The target is the immunity protein of metallopeptidase 4 toxin, from Enterobacteriaceae, or possibly one domain of it. The site is mostly loops, where hydrophobic side chains sit among charged ones, and the binder is a 123-residue nanobody.

Target sequence: MIKHNKITIEMALDLARRELELREIPYIKNSLHANYSYKSISIGSKQGWLISAKLKVPETFEPDMIFIEISDPEGFINIPDVL

Starting nanobody: EVQLVESGGGLVQAGGSLRLSCAASGFTFSRYAMGWYRQAPGKQRVVVASILSSGLALYSNSVKGRFTISRDNAKNTVYLQMNSLKPEDTAVYYCAKYRAVGDIFGDPRDAYWGQGTQVTVSS

Computed backbone of the complex, before any changes:
């Protein structure tokens, strides 16, 4: 049974895109993929969205992906690779 | 006027370490991506590592796991910690300032450059 989330997948994707643009992180816009986690988010209530995005970087460079955490229901945002 | 001054190069045995520094002036350092390029004898200048204004670090596959780029915005300084050095790392290393994030992998002639610092890794 899928639980009802206060932050929808569409809201989570929008929040992630806005944060990447605010921080000027180059990403491929149509590459975002969202997964819901009930216990593995590092902030807030420890549950929410883990969103991956491909970085717009040459193939010979690493990393090629970045991860955005969004807590639910709080909407707190963390990018573990950027502090 | 933009000024970039590299230091920390030298002669080191294979397996050794060096730390390069780049002192920057003449621009709002914290707003710009910075990078390190290198030019080996007879080769074109190529990007080694870049660090975004956000602090996100990016590395070429040739140096991943061995080199670490960092920045100190309070000191207007970018660093390159080079560990596990190999003879193939022998090059002049240049600090670079990019005009925009989209330029961090572009034509090296579009970046502002320092004078370079020689790194020589002996076998």
């Amino acid at each position: 049974m899928i639980k009802h989330n206060k932050i929808t997948i569409e809201m989570a994707l929008d929040l992630a895109r806005r944060e990447l643009e605010l921080r000027e992180i180059p990403y491929i816009k149509n590459s975002l993929h969202a997964n819901y986690s009930y216990k593995s988010i590092s902030i807030g209530s420890k549950q929410g969205w883990l969103i991956s995005a491909k970085l717009k970087v040459p193939e010979t460079f690493e990393p090629d992906m970045i991860f955005i955490e969004i807590s639910d229901p709080e909407g707190f945002i963390n990018i573990p690779d950027v502090l | 006027e933009v000024q970039l001054v590299e230091s920390g190069g030298g002669l080191v045995q294979a397996g050794g370490s060096l730390r390069l520094s780049c002192a920057a002036s003449g621009f709002t350092f914290s707003r710009y991506a910075m990078g390190w390029y290198r030019q080996a004898p007879g080769k074109q200048r190529v990007v080694v590592a870049s660090i975004l204004s956000s602090g996100l670090a990016l590395y070429s596959n040739s140096v991943k796991g061995r080199f670490t780029i960092s920045r100190d915005n309070a000191k207007n300084t970018v660093y390159l910690q080079m560990n596990s050095l190999k003879p193939e790392d022998t090059a002049v290393y240049y600090c670079a300032k990019y005009r925009a994030v989209g330029d961090i992998f572009g034509d090296p002639r579009d970046a502002y450059w320092g004078q370079g610092t020689q790194v020589t890794v002996s076998s």

Numbering runs sequentially along each chain, with no antibody scheme. At the start, the nanobody's CDR2 loop lies against target R23, P26, L55, V57, E62, I66 and V82, while CDR3 and nearby framework residues meet the target loop from V57 to E62. All structures and effects on binding here come from a structure prediction model, so they are plausible guesses rather than measurements. Each round alters the baseline, meaning the best design so far.

## Round 1: S54->A

What happens when S54 in CDR2 loses its hydroxyl?

Prediction: S54->A leaves predicted affinity about the same and is not kept. Serine rests against target R23, whereas alanine only grazes target R23, V82 and L83. Binder L52 picks up target I25, which may offset the loss.

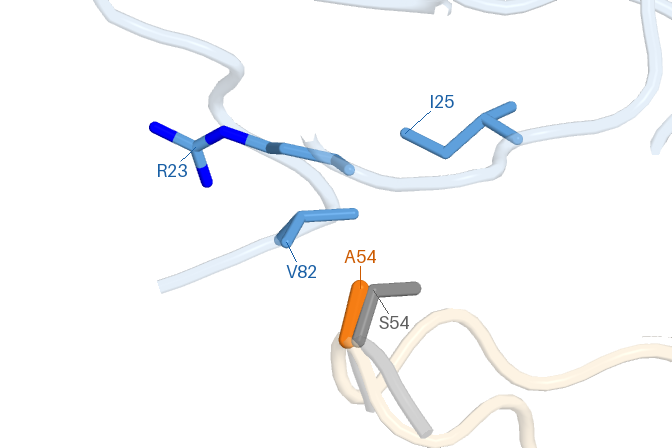
S54->A, with the old side chain in gray, the new one in orange, and target R23, I25 and V82 in blue. Dashes in these pictures mark polar contacts in a single prediction; some don't hold up in repeat predictions, and the text doesn't count them.

## Round 2: F105->V

How does valine compare with phenylalanine at position 105 of CDR3?

Prediction: F105->V is predicted to weaken binding. The ring lies against a hydrophobic patch of target V57, P58 and F61. Valine may be too short to cover it, though the model offers no reliable complex to inspect.

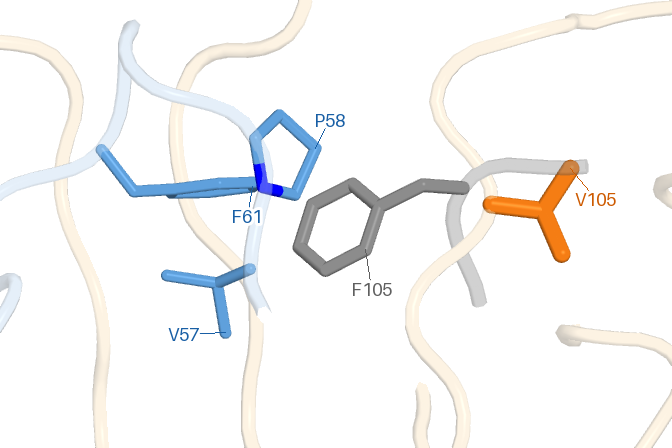
F105->V beside target V57, P58 and F61.

## Round 3: F105->D

What about a negative charge there?

Prediction: With F105->D, predicted affinity falls. The nanobody's placement becomes uncertain, plausibly because aspartate is small, prefers water and replaces little of the ring's hydrophobic contact.

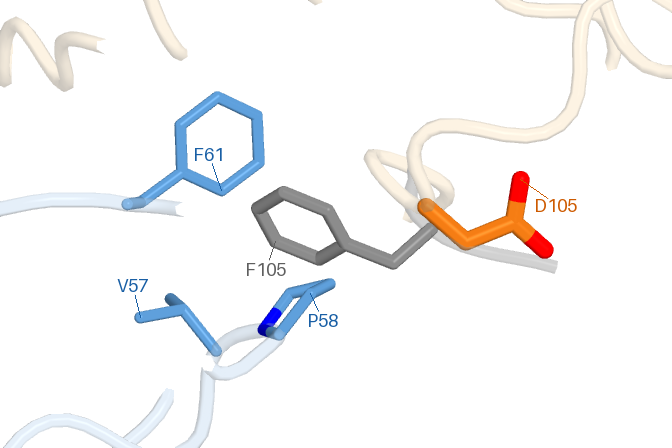
F105->D near target V57, P58 and F61.

## Round 4: F105->I

How does isoleucine, a carbon larger than valine, fare?

Prediction: F105->I is less likely to bind, by the model. No dependable arrangement emerges, suggesting that hydrophobic character alone does not reproduce the flat ring's fit against the target patch.

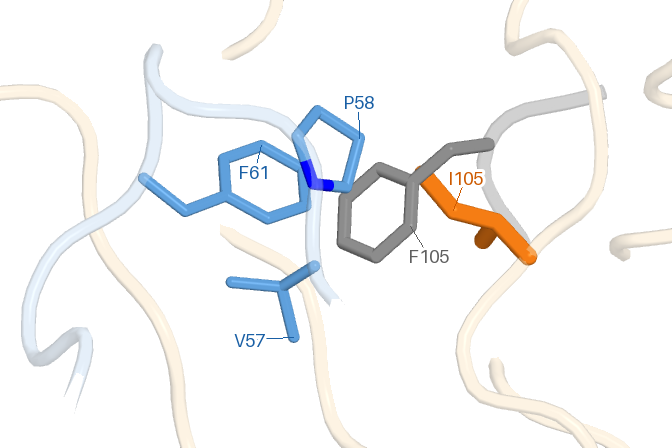
F105->I with target V57, P58 and F61.

## Round 5: F105->W

What does a larger aromatic side chain do?

Prediction: F105->W is predicted to be harmful, so the starting design remains the baseline. Tryptophan may be too bulky for the space phenylalanine fills, but its contacts cannot be assigned with confidence.

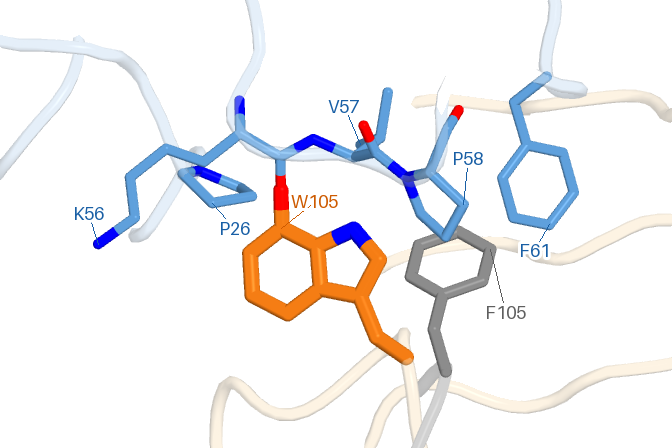
F105->W among target P26, K56, V57, P58 and F61.

## Round 6: L58->F + F105->D

What if CDR2 gains a ring while CDR3 trades one for aspartate?

Prediction: Predicted affinity decreases with L58->F + F105->D. Both original residues touch target V57, and the variant finds no convincing position. Since F105->D is unfavorable alone, the effect of L58->F is unclear.

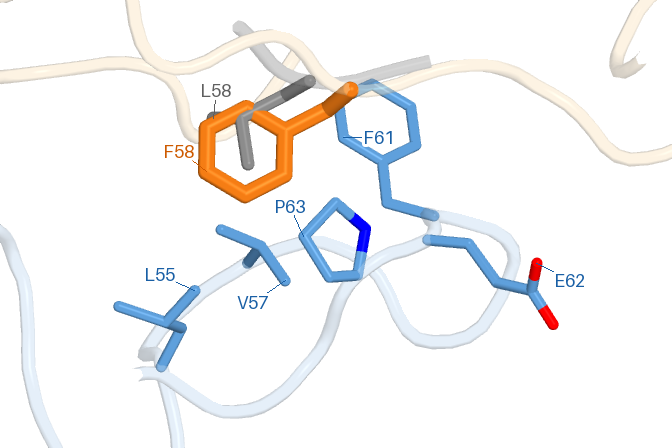
L58->F with target L55, V57, F61, E62 and P63.

## Round 7: Y59->S

What follows from shrinking Y59 in CDR2 to serine?

Prediction: Y59->S is predicted to strengthen binding greatly, and this design becomes the baseline. Tyrosine and serine make the same backbone hydrogen bond to target E62, so the local contact does not explain the gain.

The differences lie elsewhere. Binder S54 now packs against target I25 and V82 and forms a backbone hydrogen bond with target L83, while binder L56 lets go of target V82. Removing the bulky ring may let CDR2 settle differently.

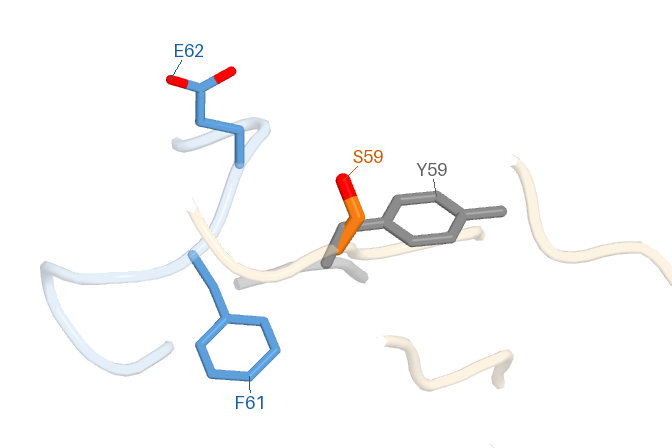
Y59->S beside target F61 and E62.

## Round 8: L58->H + V101->H

How do histidines suit CDR2 and CDR3?

Prediction: Predicted affinity falls sharply with L58->H + V101->H. In the baseline, L58 sits against target V57 and P63, and V101 just brushes target E24. Polar rings may fit poorly at either spot, but the variant's placement is unreliable and neither substitution can be singled out.

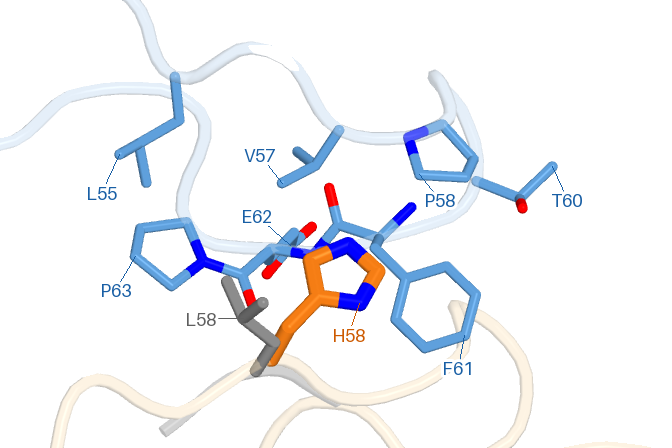
L58->H overlaid on the baseline's pose, near target V57, F61 and P63.

## Round 9: L58->F + F105->D

How does the pair from round 6 behave with binder S59 in place?

Prediction: L58->F + F105->D is far less likely to bind than the baseline, by the model. It replaces side chains that together cover target V57, P58, F61 and P63, and again yields no trustworthy complex.

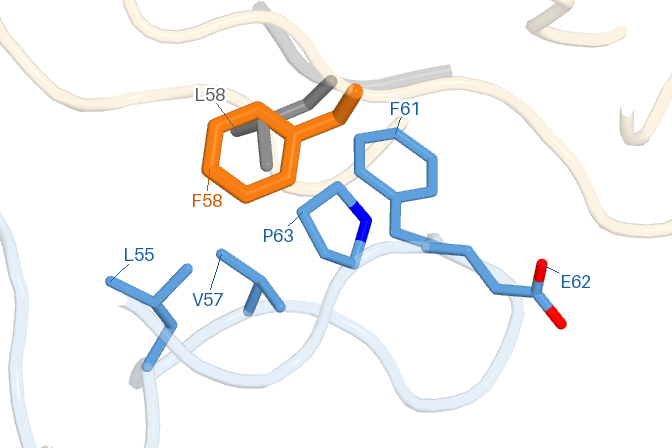
L58->F among target L55, V57, F61, E62 and P63.

## Round 10: V101->A + F105->D

What if that aspartate comes with a smaller residue elsewhere in CDR3?

Prediction: V101->A + F105->D is predicted to be harmless, with no clear gain, so the baseline stays. A101 packs against target E24, which valine hardly touches. D105 keeps target P58 but loses V57 and F61, while binder I104 takes up target V57 and P58. Binder S54 and S60 lose target R23 and F61, respectively.

The ring is therefore replaceable in this setting, perhaps because binder A101 and I104 compensate.

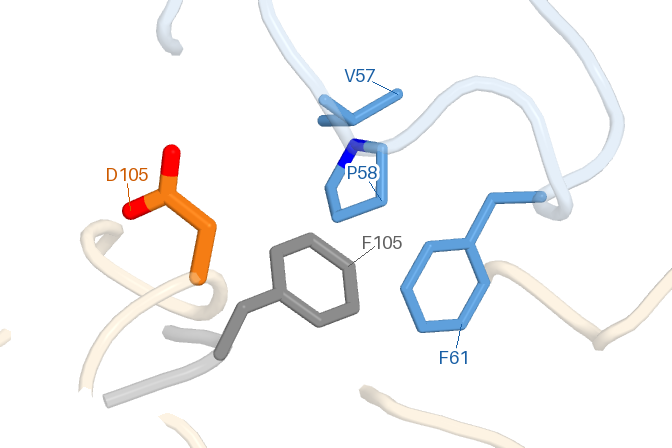
F105->D beside target V57, P58 and F61.

## Round 11: G55->K + S59->Y

What comes of putting lysine in CDR2 and restoring its tyrosine?

Prediction: G55->K + S59->Y is predicted to weaken binding severely, and the model cannot place the variant securely. G55 skims target D81, V82 and L83, where lysine might lack room. Tyrosine, however, undoes round 7, which could account for the loss by itself.

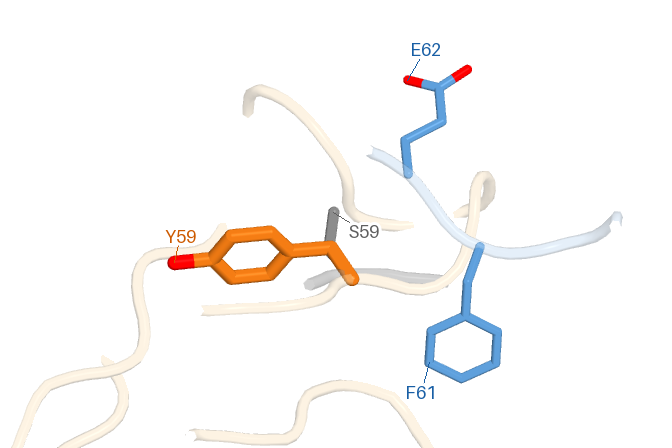
S59->Y next to target F61 and E62.

## Round 12: L56->F

How does a ring compare with leucine at position 56 of CDR2?

Prediction: Predicted affinity decreases steeply with L56->F. Phenylalanine keeps leucine's contacts with target L55 and I66 and adds target P63, D81 and V82. Meanwhile, binder S54 loses target R23 and I25. The ring may gain its extra packing by displacing the neighboring part of CDR2.

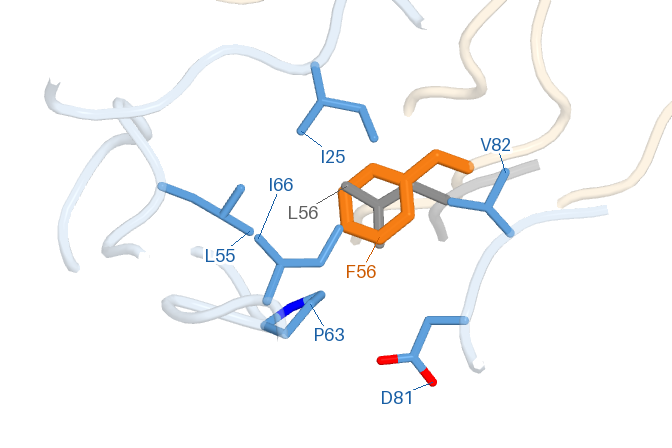
L56->F among target I25, L55, P63, I66, D81 and V82.

## Round 13: L58->K + G102->Y

What do a lysine in CDR2 and a tyrosine in CDR3 bring?

Prediction: L58->K + G102->Y is predicted to be very harmful, and its contacts are uncertain. Lysine puts a charge where leucine meets nonpolar target V57 and P63. G102 has no consistent target contact, but replacing a flexible glycine could reshape CDR3. Either may be responsible.

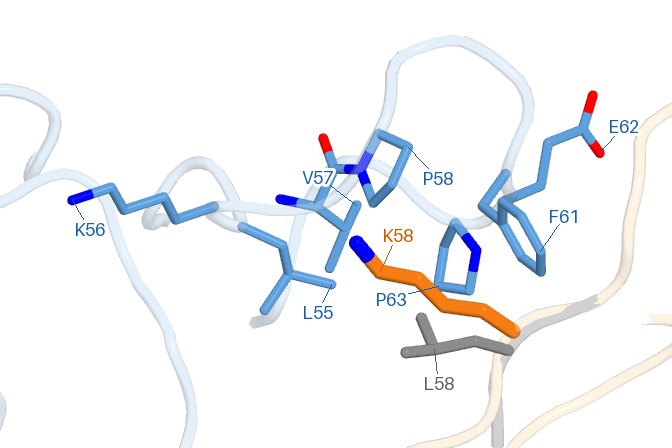
L58->K overlaid on the baseline's pose, near target V57, F61, E62 and P63.

## Round 14: L58->R + S59->L

What happens when these CDR2 neighbors change together?

Prediction: By the model, L58->R + S59->L is much less likely to bind. Neither the packing against target V57 and P63 nor the backbone bond to target E62 can be confirmed in the variant. Arginine may suit that nonpolar surface poorly, and leucine may bring back unwanted bulk at binder position 59.

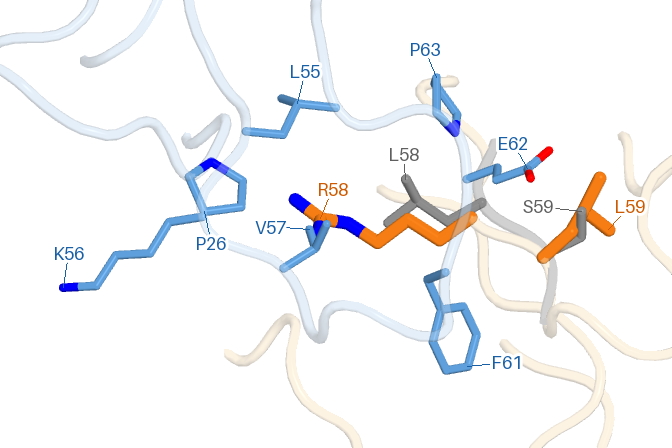
L58->R + S59->L overlaid on the baseline's pose, near target V57, F61, E62 and P63.

## Round 15: S54->A + V101->A

How do the alanines from rounds 1 and 10 behave together?

Prediction: Predicted affinity rises substantially with S54->A + V101->A, and both enter the baseline. A54 gives up target R23 but keeps target I25 and V82, which suit a methyl group, along with the backbone bond to target L83. A101 rests against target E24, where valine makes only glancing contact.

Elsewhere, binder I104 gains target V57, and target F61 exchanges binder S60 and F105 for S50 and L58. Binder N61 loses a hydrogen bond to the backbone of target E59. Smaller side chains may allow a closer fit, but neither is tested alone on this baseline, so the credit belongs to the pair.

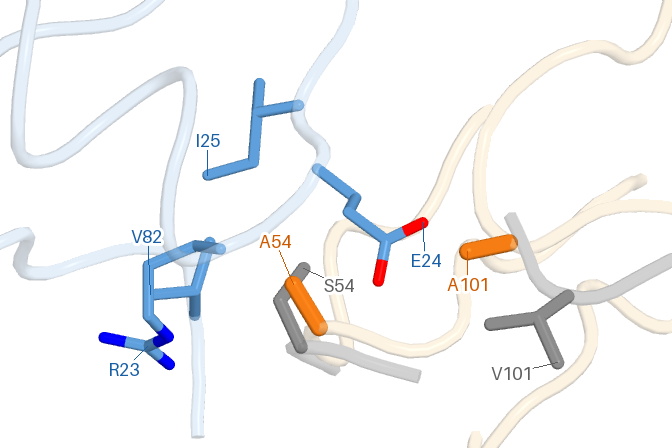
S54->A + V101->A with target R23, E24, I25 and V82.

## Round 16: A54->Q

What does a longer, polar side chain do at position 54 of CDR2?

Prediction: A54->Q is predicted to weaken binding markedly and is not kept. Glutamine retains alanine's contacts with target I25, V82 and L83 and adds hydrogen bonds to the backbone of target R23 and E24. These contacts do not explain the drop, though immobilizing a flexible polar group and stripping away its water can cost more than new bonds repay.

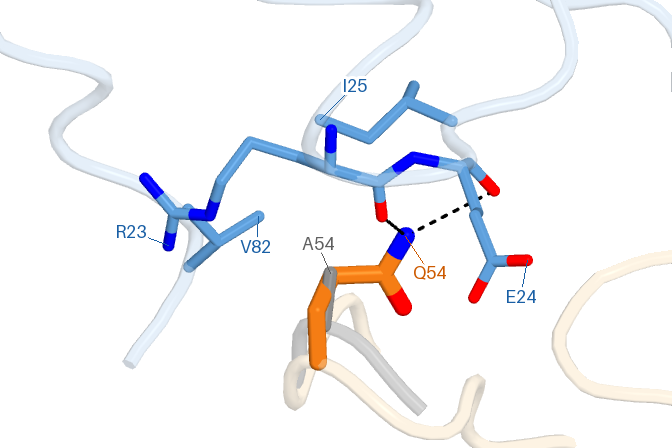
A54->Q beside target R23, E24, I25 and V82.

## The resulting design

The best design is that of round 15, carrying S54->A + Y59->S + V101->A. Its predicted binding is far stronger than the starting nanobody's, and its interface is modelled with confidence.

Final sequence: EVQLVESGGGLVQAGGSLRLSCAASGFTFSRYAMGWYRQAPGKQRVVVASILSAGLALSSNSVKGRFTISRDNAKNTVYLQMNSLKPEDTAVYYCAKYRAAGDIFGDPRDAYWGQGTQVTVSS

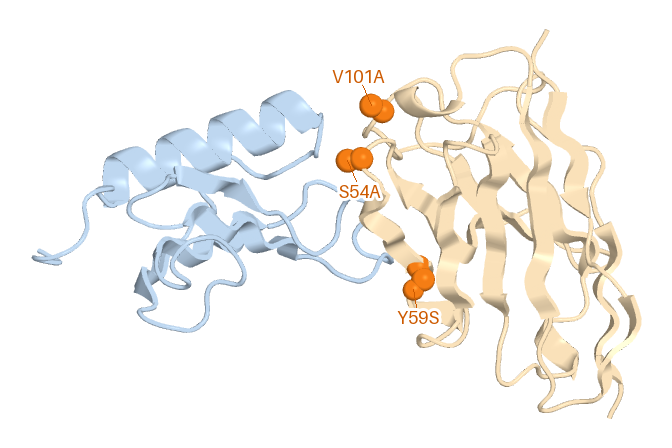
The whole final complex, with the target in pale blue, the binder in pale orange and the side chains that differ from the start as orange spheres.

## What this target wants

The predictions favor well-fitted hydrophobic side chains over the target's nonpolar surface. In CDR2, that means L56 against target L55 and I66, and L58 against target V57, F61 and P63. In CDR3, I104 and F105 cover target V57 and P58, while binder V47, S50 and I104 meet target F61. Binder L52 and R71 add packing against target P26 and L83, respectively.

They also favor small residues at binder positions 54, 59 and 101: alanine by target I25 and V82, serine by target E62, and alanine by target E24. The main polar links run backbone to backbone, from binder A54, S59 and N61 to target L83, E62 and T60, respectively.

The model disfavors glutamine at binder position 54, phenylalanine at 56 and tyrosine at 59. Charged or aromatic replacements for L58 also fare badly, though they appear only in pairs. F105 is best kept, since its loss is tolerated only with S59 and A101 present. Throughout, extra contacts from a larger side chain are no guarantee of higher predicted affinity.